The target is a carbonic anhydrase from Actinomycetes, possibly a single domain of it.

Target sequence: MDARLDPLPALGLALGDAHVVRNAGGRASEDAIRSLIVSTHLLGTREVVVIHHTGCGLEGVTDEELRTRVREATGADTSGLAFLPFEDLEGSVREDVRRIRESPFLPPDVVVSGFVQDVRTGSLRRV

Starting minibinder sequence: SEHIIMLSERMMDLLEEKRDDDEFFDNFARSLAEAAMPDEPEEAIALTARAIKQALRAIVEARNQ

The predicted pose of the binder on its target:
């Protein structure tokens, strides 16, 4: 078994030196902000990276496309139901980065960077 | 989906020290992807690890300027 699959203890680093959390939706959630408060104040985090990457799901589907699919499949009208925007991935990351940078609860010296992964190539773009 | 990666100054110092060690970056990025995605298929984990590695490279390069 290769110890490099779990490198932190082998390198003398504590659990809080690096970690990752999922961020629901296209906005920094309250849960994400709570995690950042703990991480920056108690665990010493000073670099924060937001990455939107490809996964299974509804990315790239517009609200209109989804409403059409639901109506075609069920007959139901979704006009009163709001959906999260999926098509503006760079805007979503940019807004999340802004919310983290502007949060009054985080140390002012935290550096935040945002990236979007191209679904077709796997390549990363800074936003 | 989005992931938020949180790194201490100690971790950033280590990444800067290891900047020429491509295998270290591969292994570290893979470990983070696996931790974030314990039930996902290999293809998704590998794609995410690639994104994490690129992001780590970019932030290390920015600090050296």
């Amino acid at each position: 078994m290769d110890a490099r699959l779990d490198p932190l203890p082998a390198l003398g680093l504590a659990l809080g030196d690096a970690h990752v959390v999922r961020n629901a939706g296209g906005r920094a959630s309250e849960d994400a902000i709570r995690s950042l408060i703990v991480s920056t104040h108690l665990l010493g985090t000073r670099e924060v990276v937001v990455i939107h990457h490809t996964g299974c799901g509804l990315e790239g589907v517009t609200d209109e496309e989804l409403r059409t699919r639901v109506r075609e499949a069920t007959g139901a009208d979704t006009s009163g139901l709001a959906f999260l925007p999926f098509e503006d991935l760079e805007g979503s990351v940019r807004e999340d980065v802004r919310r983290i940078r502007e949060s009054p609860f985080l140390p002012p010296d935290v550096v935040v960077s945002g990236f979007v992964q191209d679904v077709r190539t796997g390549s990363l773009r800074r936003v | 989906s989005e992931h938020i990666i949180m790194l201490s100054e100690r971790m950033m110092d280590l990444l800067e020290e290891k900047r020429d060690d491509d295998e270290f970056f591969d292994n570290f990025a893979r470990s983070l992807a696996e931790a974030a995605m314990p039930d996902e298929p290999e293809e998704a984990i590998a794609l995410t690890a690639r994104a994490i590695k690129q992001a780590l490279r970019a932030i290390v390069e920015a600090r050296n300027q």

All structures and binding outcomes here are computed predictions, untested by experiment.

The first mutant of the binder is p.Leu7Glu/p.Leu32Trp. Leu7, on the binder's strand, touches target Ala18 and pairs with the backbone of target Arg46 and Glu47; Leu32, in helix 2, grazes target Ala18 and Val20. Predicted affinity is far lower. The binder docks differently, with Trp32 against target Ala10, Leu13, Ile51 and Leu124. Either the charge or the bulk could be responsible.

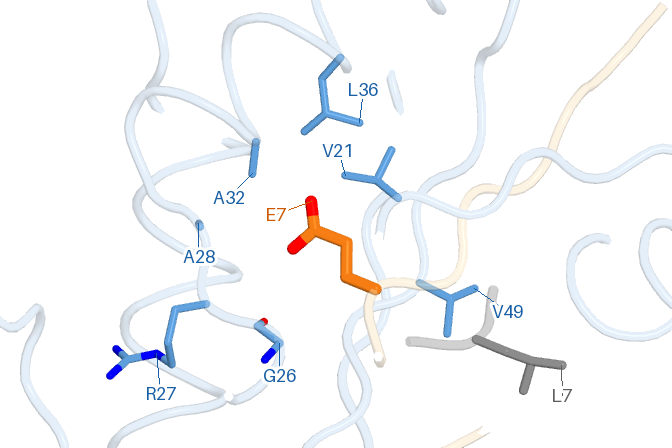
p.Leu7Glu near target Val21 and Gly26 (blue), with the parent laid onto the mutant's pose, the old side chain gray and the new one orange. These views use one predicted model apiece and draw its polar contacts as dashes; the text goes by what most predictions agree on, which may be fewer bonds.

In p.Leu7Val/p.Ala55Gly, the same leucine changes along with Ala55 of helix 3, which rests on target Ile51 and Phe115. This comes out far behind in the prediction, with no reliable placement. Both side chains shrink, which may cost hydrophobic packing.

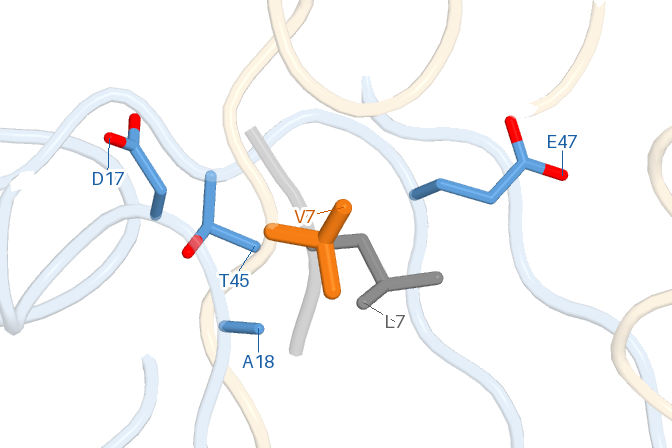
p.Leu7Val laid onto the parent's pose, near target Ala18 and Glu47.

Next, p.Ser8Lys/p.Leu14Trp alters a loop serine hydrogen-bonded to target Asp17 and a helix 1 leucine lying against target Leu11 and Leu13. It is predicted to weaken binding. Lys8 forms a salt bridge with target Asp17, but Trp14 hardly reaches the surface, and binder Met11 and Phe24 lose contact with those target leucines. The lost packing probably outweighs the ion pair.

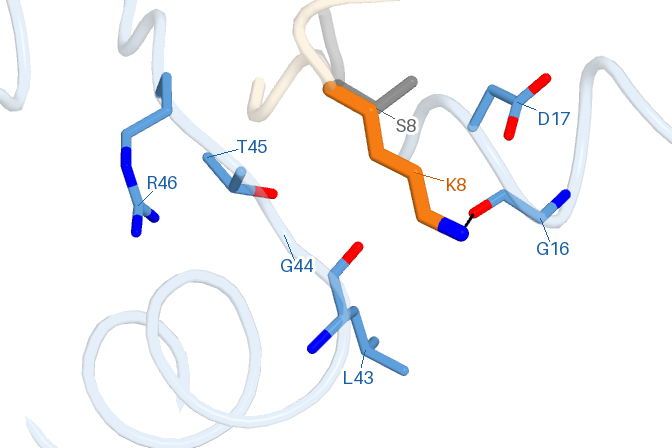
p.Ser8Lys beside target Asp17, Leu43 and Gly44.

Both mutations of p.Ala51Asp/p.Ile59Val fall in helix 3, where Ala51 meets target Gln117 and Ile59 covers target Glu47, Val49 and Phe115. Predicted affinity is essentially unchanged, and the parent stays. Val59 keeps the same partners, as suits a similar branched side chain. Asp51 touches target His53 and Leu124, perhaps offsetting the helix's lost hydrogen bonds to target Gln117 and Gly122.

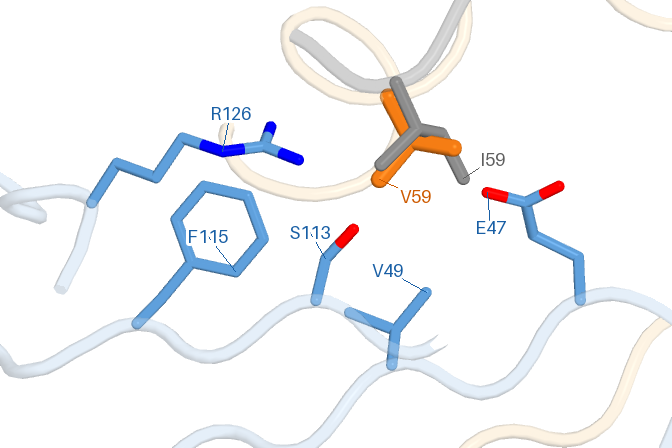
p.Ile59Val with target Glu47, Val49 and Phe115.

The mutant p.Leu47Tyr/p.Ile59Lys revisits Ile59 together with Leu47, which contacts target Gln117 from the same helix. The prediction puts it far behind. Tyr47 still touches that glutamine but loses a backbone hydrogen bond. Lys59 takes over binder Arg63's salt bridge to target Glu47 and leaves target Phe115, suggesting that this position is better kept nonpolar.

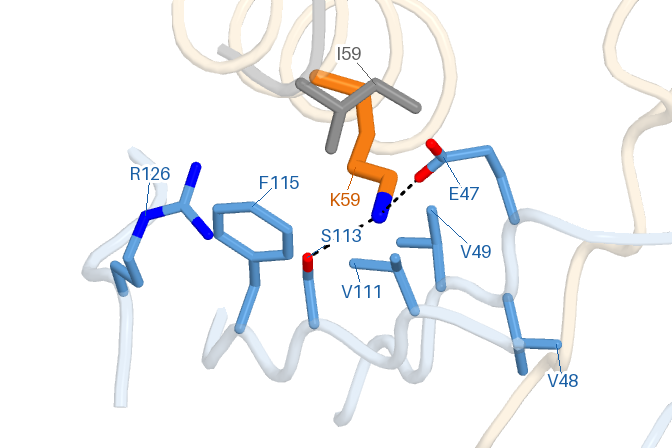
p.Ile59Lys among target Glu47, Ser113 and Phe115.

With p.Leu7Arg/p.Met11Leu, the strand leucine changes alongside Met11, which in helix 1 lies against target Leu13, Asp17 and Ala18. Binding is predicted to weaken greatly. No dependable complex emerges, so contacts cannot explain why.

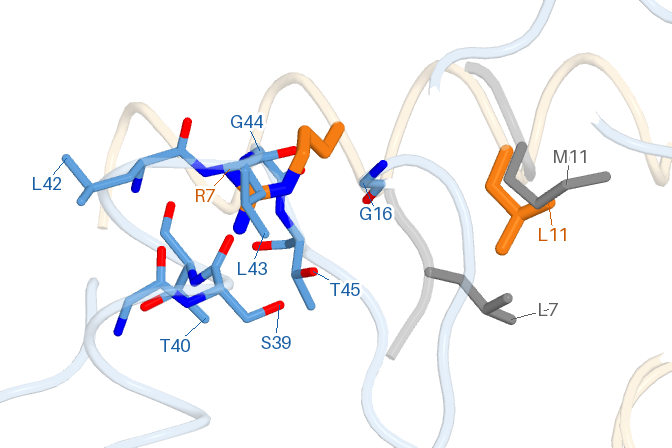
p.Leu7Arg/p.Met11Leu superposed on the parent's pose, near target Ser39, Leu43 and Gly44.

Adjacent strand residues change in p.Met6Tyr/p.Leu7Met. Met6 nestles among target His19, Val21, Ser35, Leu36 and Thr45. The prediction is about level with the parent, which is retained. Tyr6 occupies the same patch and hydrogen-bonds to target Ser35, while Met7 preserves the backbone pairing. Methionine may be tolerated because, like leucine, it is uncharged and unbranched at the beta carbon.

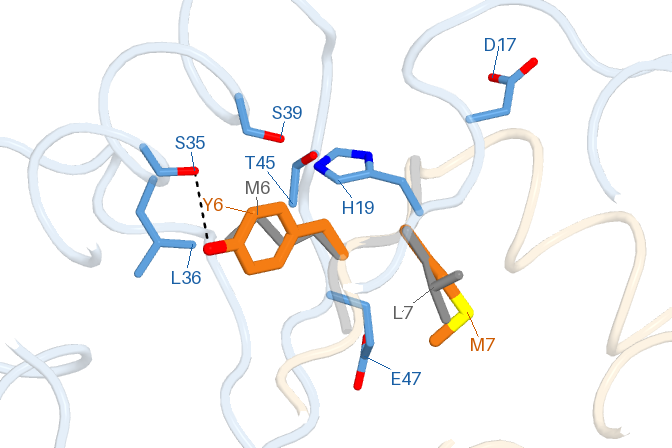
p.Met6Tyr/p.Leu7Met with target His19, Ser35, Leu36 and Glu47.

In p.Arg10Gln/p.Glu40Tyr, the old residues are both charged. Arg10 of helix 1 pairs with target Asp17 and bonds to the backbone of target Gly12; Glu40, in a loop, pairs with target Arg22. Predicted affinity drops steeply, and the docking is uncertain. Removing both salt bridges at once is a plausible cause.

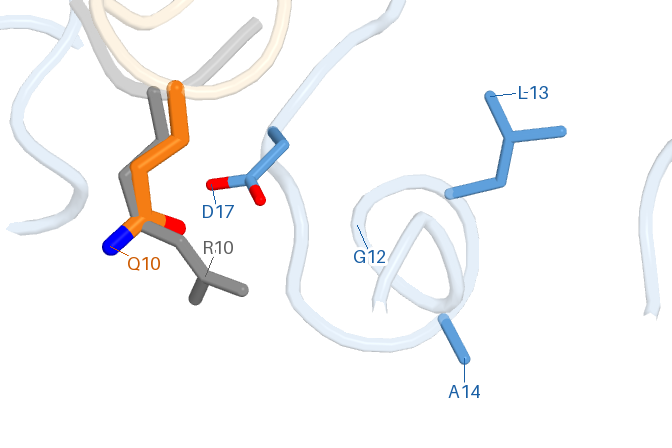
p.Arg10Gln near target Gly12 and Asp17.

The mutant p.Leu7Arg/p.Leu47Lys replaces the leucines that touch target Ala18 and Gln117, respectively. It comes out far behind in the prediction and has no trustworthy placement. Suspicion falls again on charge at position 7, although that has never been changed alone.

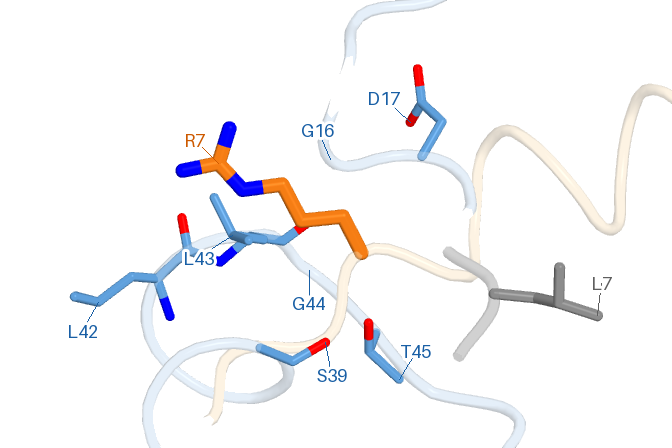
p.Leu7Arg overlaid on the parent's pose, near target Asp17, Leu43 and Thr45.

For p.Met12Tyr/p.Thr48Asn, the parent has Met12 of helix 1 against target Glu47 and Thr48 of helix 3 against target His53. Predicted affinity is much lower. The complex is too uncertain to show which mutation matters.

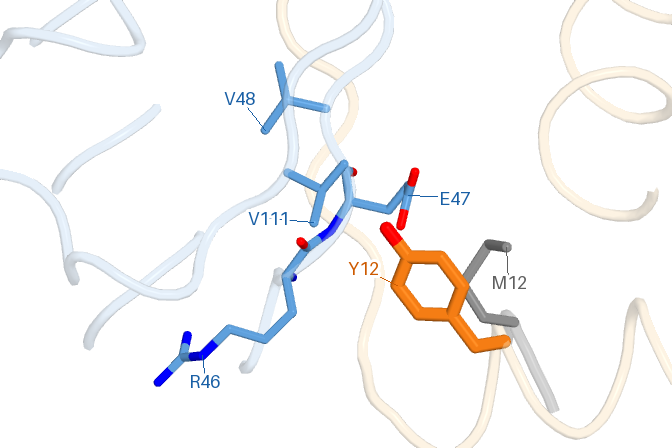
p.Met12Tyr laid onto the parent's pose, beside target Arg46 and Glu47.

Next is p.Ser1Ala/p.Arg10Glu. The terminal Ser1 pairs with the backbone of target His53, and Arg10 faces target Asp17. This is predicted to weaken binding severely, and no convincing arrangement is found. Glu10 could repel that aspartate, though the serine's share is unknown.

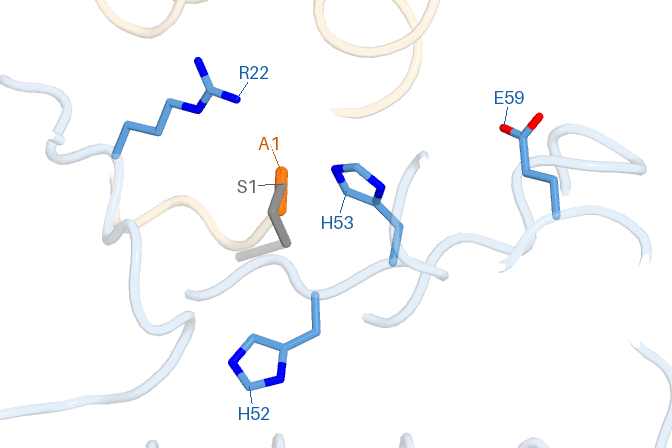
p.Ser1Ala near target His52 and His53.

In p.Glu2Met/p.Met11Asn, Met11 changes with the strand's Glu2, which hydrogen-bonds to target Asn23, touches target Val50 and sits near the like charge of target Asp96. Predicted affinity is higher, and this becomes the parent. Met2 keeps the backbone pairing and adds packing against target His52 and Asp96; Asn11 bonds to the backbone of target Ala14 and Ala18. Helix 2 settles onto target Leu15, although binder Arg10 loses its salt bridge. Relief of repulsion, the new hydrogen bonds, or both may explain the gain.

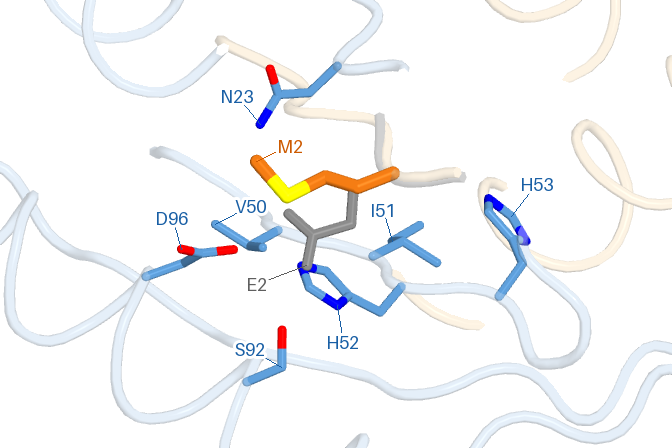
p.Glu2Met among target Asn23, Val50, His52 and Asp96.

On that background comes p.His3Arg/p.Leu32Phe. The strand's His3 contacts target Val20, Arg22 and His53 and pairs with the backbone of target Ile51; Leu32 now lies on target Leu15, Ala18, His19 and Val20. The mutant falls far behind in the prediction, without a credible docking. Larger side chains may not fit these sites.

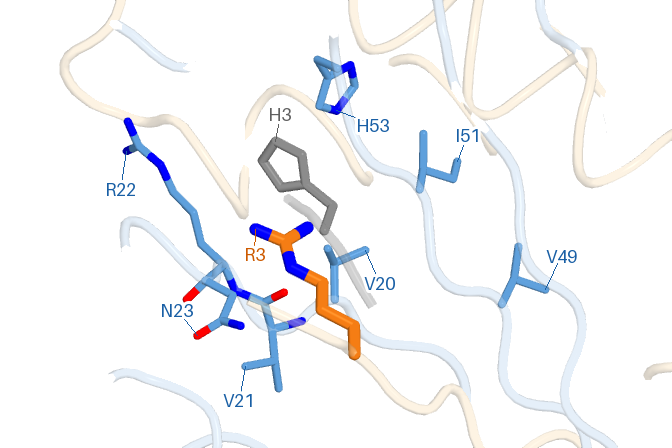
p.His3Arg superposed on the parent's pose, with target Val20, Arg22 and His53.

The pair p.Ile4Ala/p.Ala55Leu changes a strand residue backbone-bonded to target Val21 and the alanine facing target Phe115. Predicted affinity is far lower, and the binding mode is unresolved. Alanine favors strands less than isoleucine does, and Leu55 may crowd the target's ring.

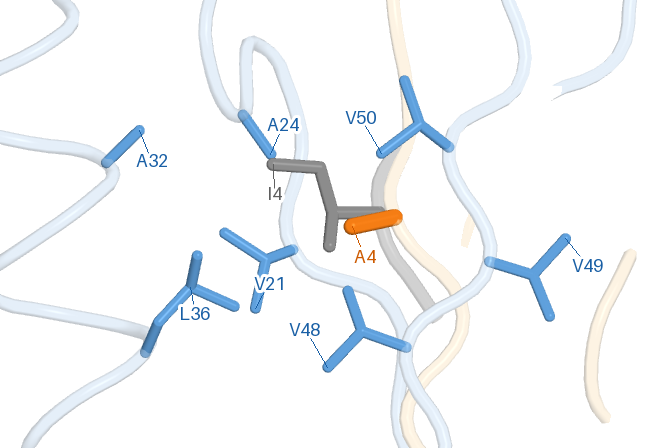
p.Ile4Ala near target Val21, Leu36 and Val50.

In p.Phe28Tyr/p.Arg50Ala, Phe28 of helix 2 starts against target Ala14, Leu15 and Ala18, while Arg50 of helix 3 touches target Gly122 and bonds to the backbone of target Thr121. A large weakening of binding is predicted. Tyr28 only brushes target Ala18, Ala50 has no lasting contact, and helix 2 leaves target Leu15, although bonds to target Asp17 return. A hydroxyl on a nonpolar patch and the loss of arginine's reach could each contribute.

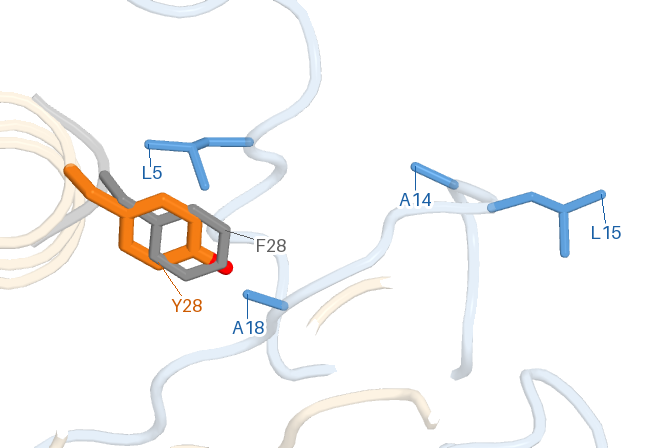
p.Phe28Tyr beside target Ala14, Leu15 and Ala18.

With p.Arg50Ile/p.Ala55Phe, the same arginine changes alongside the alanine on target Phe115. The prediction leaves it far behind, with no reliable structure of the complex. Glycine, leucine and phenylalanine at 55 have all accompanied large losses, hinting at a narrow size preference, though each had a partner mutation.

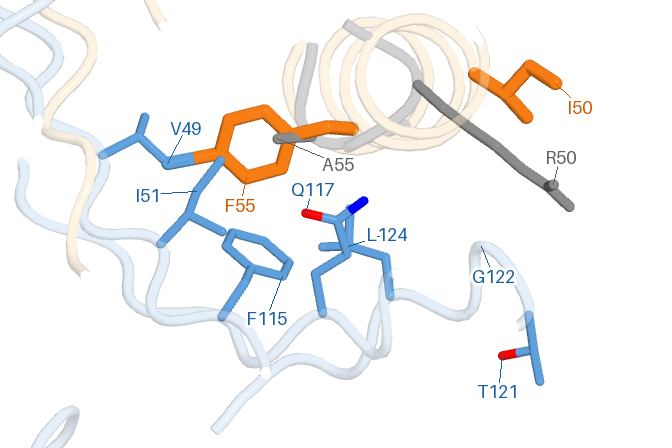
p.Arg50Ile/p.Ala55Phe with target Phe115, Thr121 and Gly122.

The mutant p.Ala35Gln/p.Ala51Gly changes Ala35 of helix 2, which has no consistent target contact, and Ala51, now against target Ile51 and Gln117. It is predicted to strengthen binding and becomes the parent. Gln35 reaches target His19 and hydrogen-bonds to the backbone of target Val20, while Gly51 makes only glancing contact. Binder Arg10 regains its salt bridge, although binder Ser31 and Leu32 leave target Leu15. Glutamine's reach is a likely contributor, but glycine may also let helix 3 resettle.

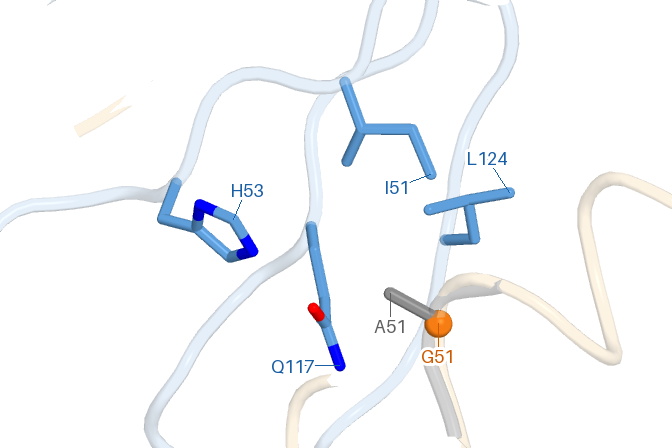
p.Ala51Gly near target Ile51, Gln117 and Leu124.

In p.Ile5Glu/p.Leu32Val, the strand's Ile5 starts among target Val20, Val49 and Ile51, and Leu32 against target Ala18 and Val20. Predicted affinity falls sharply, with no dependable placement, so the parent stands. Burying a carboxylate among hydrophobic residues is probably costly, and the shorter Val32 may add to the loss.

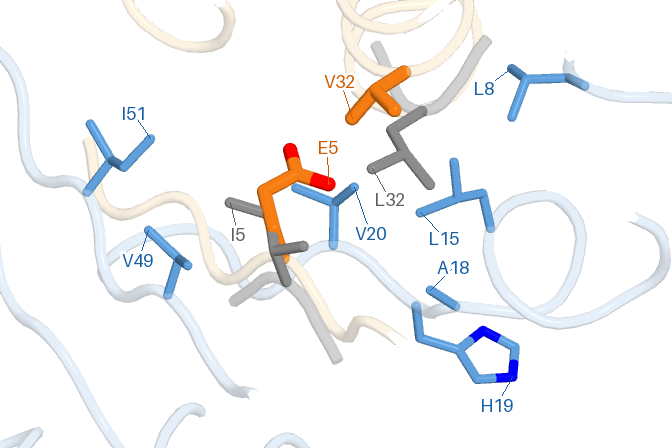
p.Ile5Glu/p.Leu32Val with target Ala18, Val20, Val49 and Ile51.

The best design overall is p.Glu2Met/p.Met11Asn/p.Ala35Gln/p.Ala51Gly, which comes out far ahead of the start in the prediction and has a confidently modelled interface.

Final sequence: SMHIIMLSERNMDLLEEKRDDDEFFDNFARSLAEQAMPDEPEEAIALTARGIKQALRAIVEARNQ

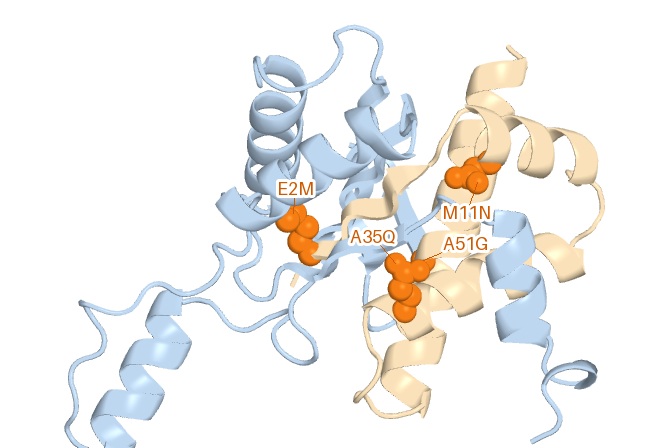
The final complex, with the target pale blue, the binder pale orange and the side chains that differ from the start as orange spheres.

The predictions favor a binder whose first seven residues pair with the target's backbone, along His19 to Asn23 on one side and Arg46 to His53 on the other. Side-chain preferences are inferences, since every mutation came in a pair. The strand does best with an uncharged Met2 near target Asp96, histidine at 3 and hydrophobic residues at 4 to 7; Tyr6 with Met7 is tolerated. From the helices, the predictions favor amides at 11 and 35 that reach the target's backbone, nonpolar Phe28 and Leu32 around target Ala18, a small residue at 51, and Ala55 plus isoleucine or valine at 59 against target Phe115. Binder Arg10, Glu40 and Arg63 complement target Asp17, Arg22 and Glu47.

The predictions argue against charge at binder positions 5, 7 and 59, valine at 7, tryptophan at 14, a hydroxyl on Phe28, resizing Leu32 or Ala55, and giving up Arg10 or Arg50. A new salt bridge does not appear to repay lost hydrophobic packing on this target.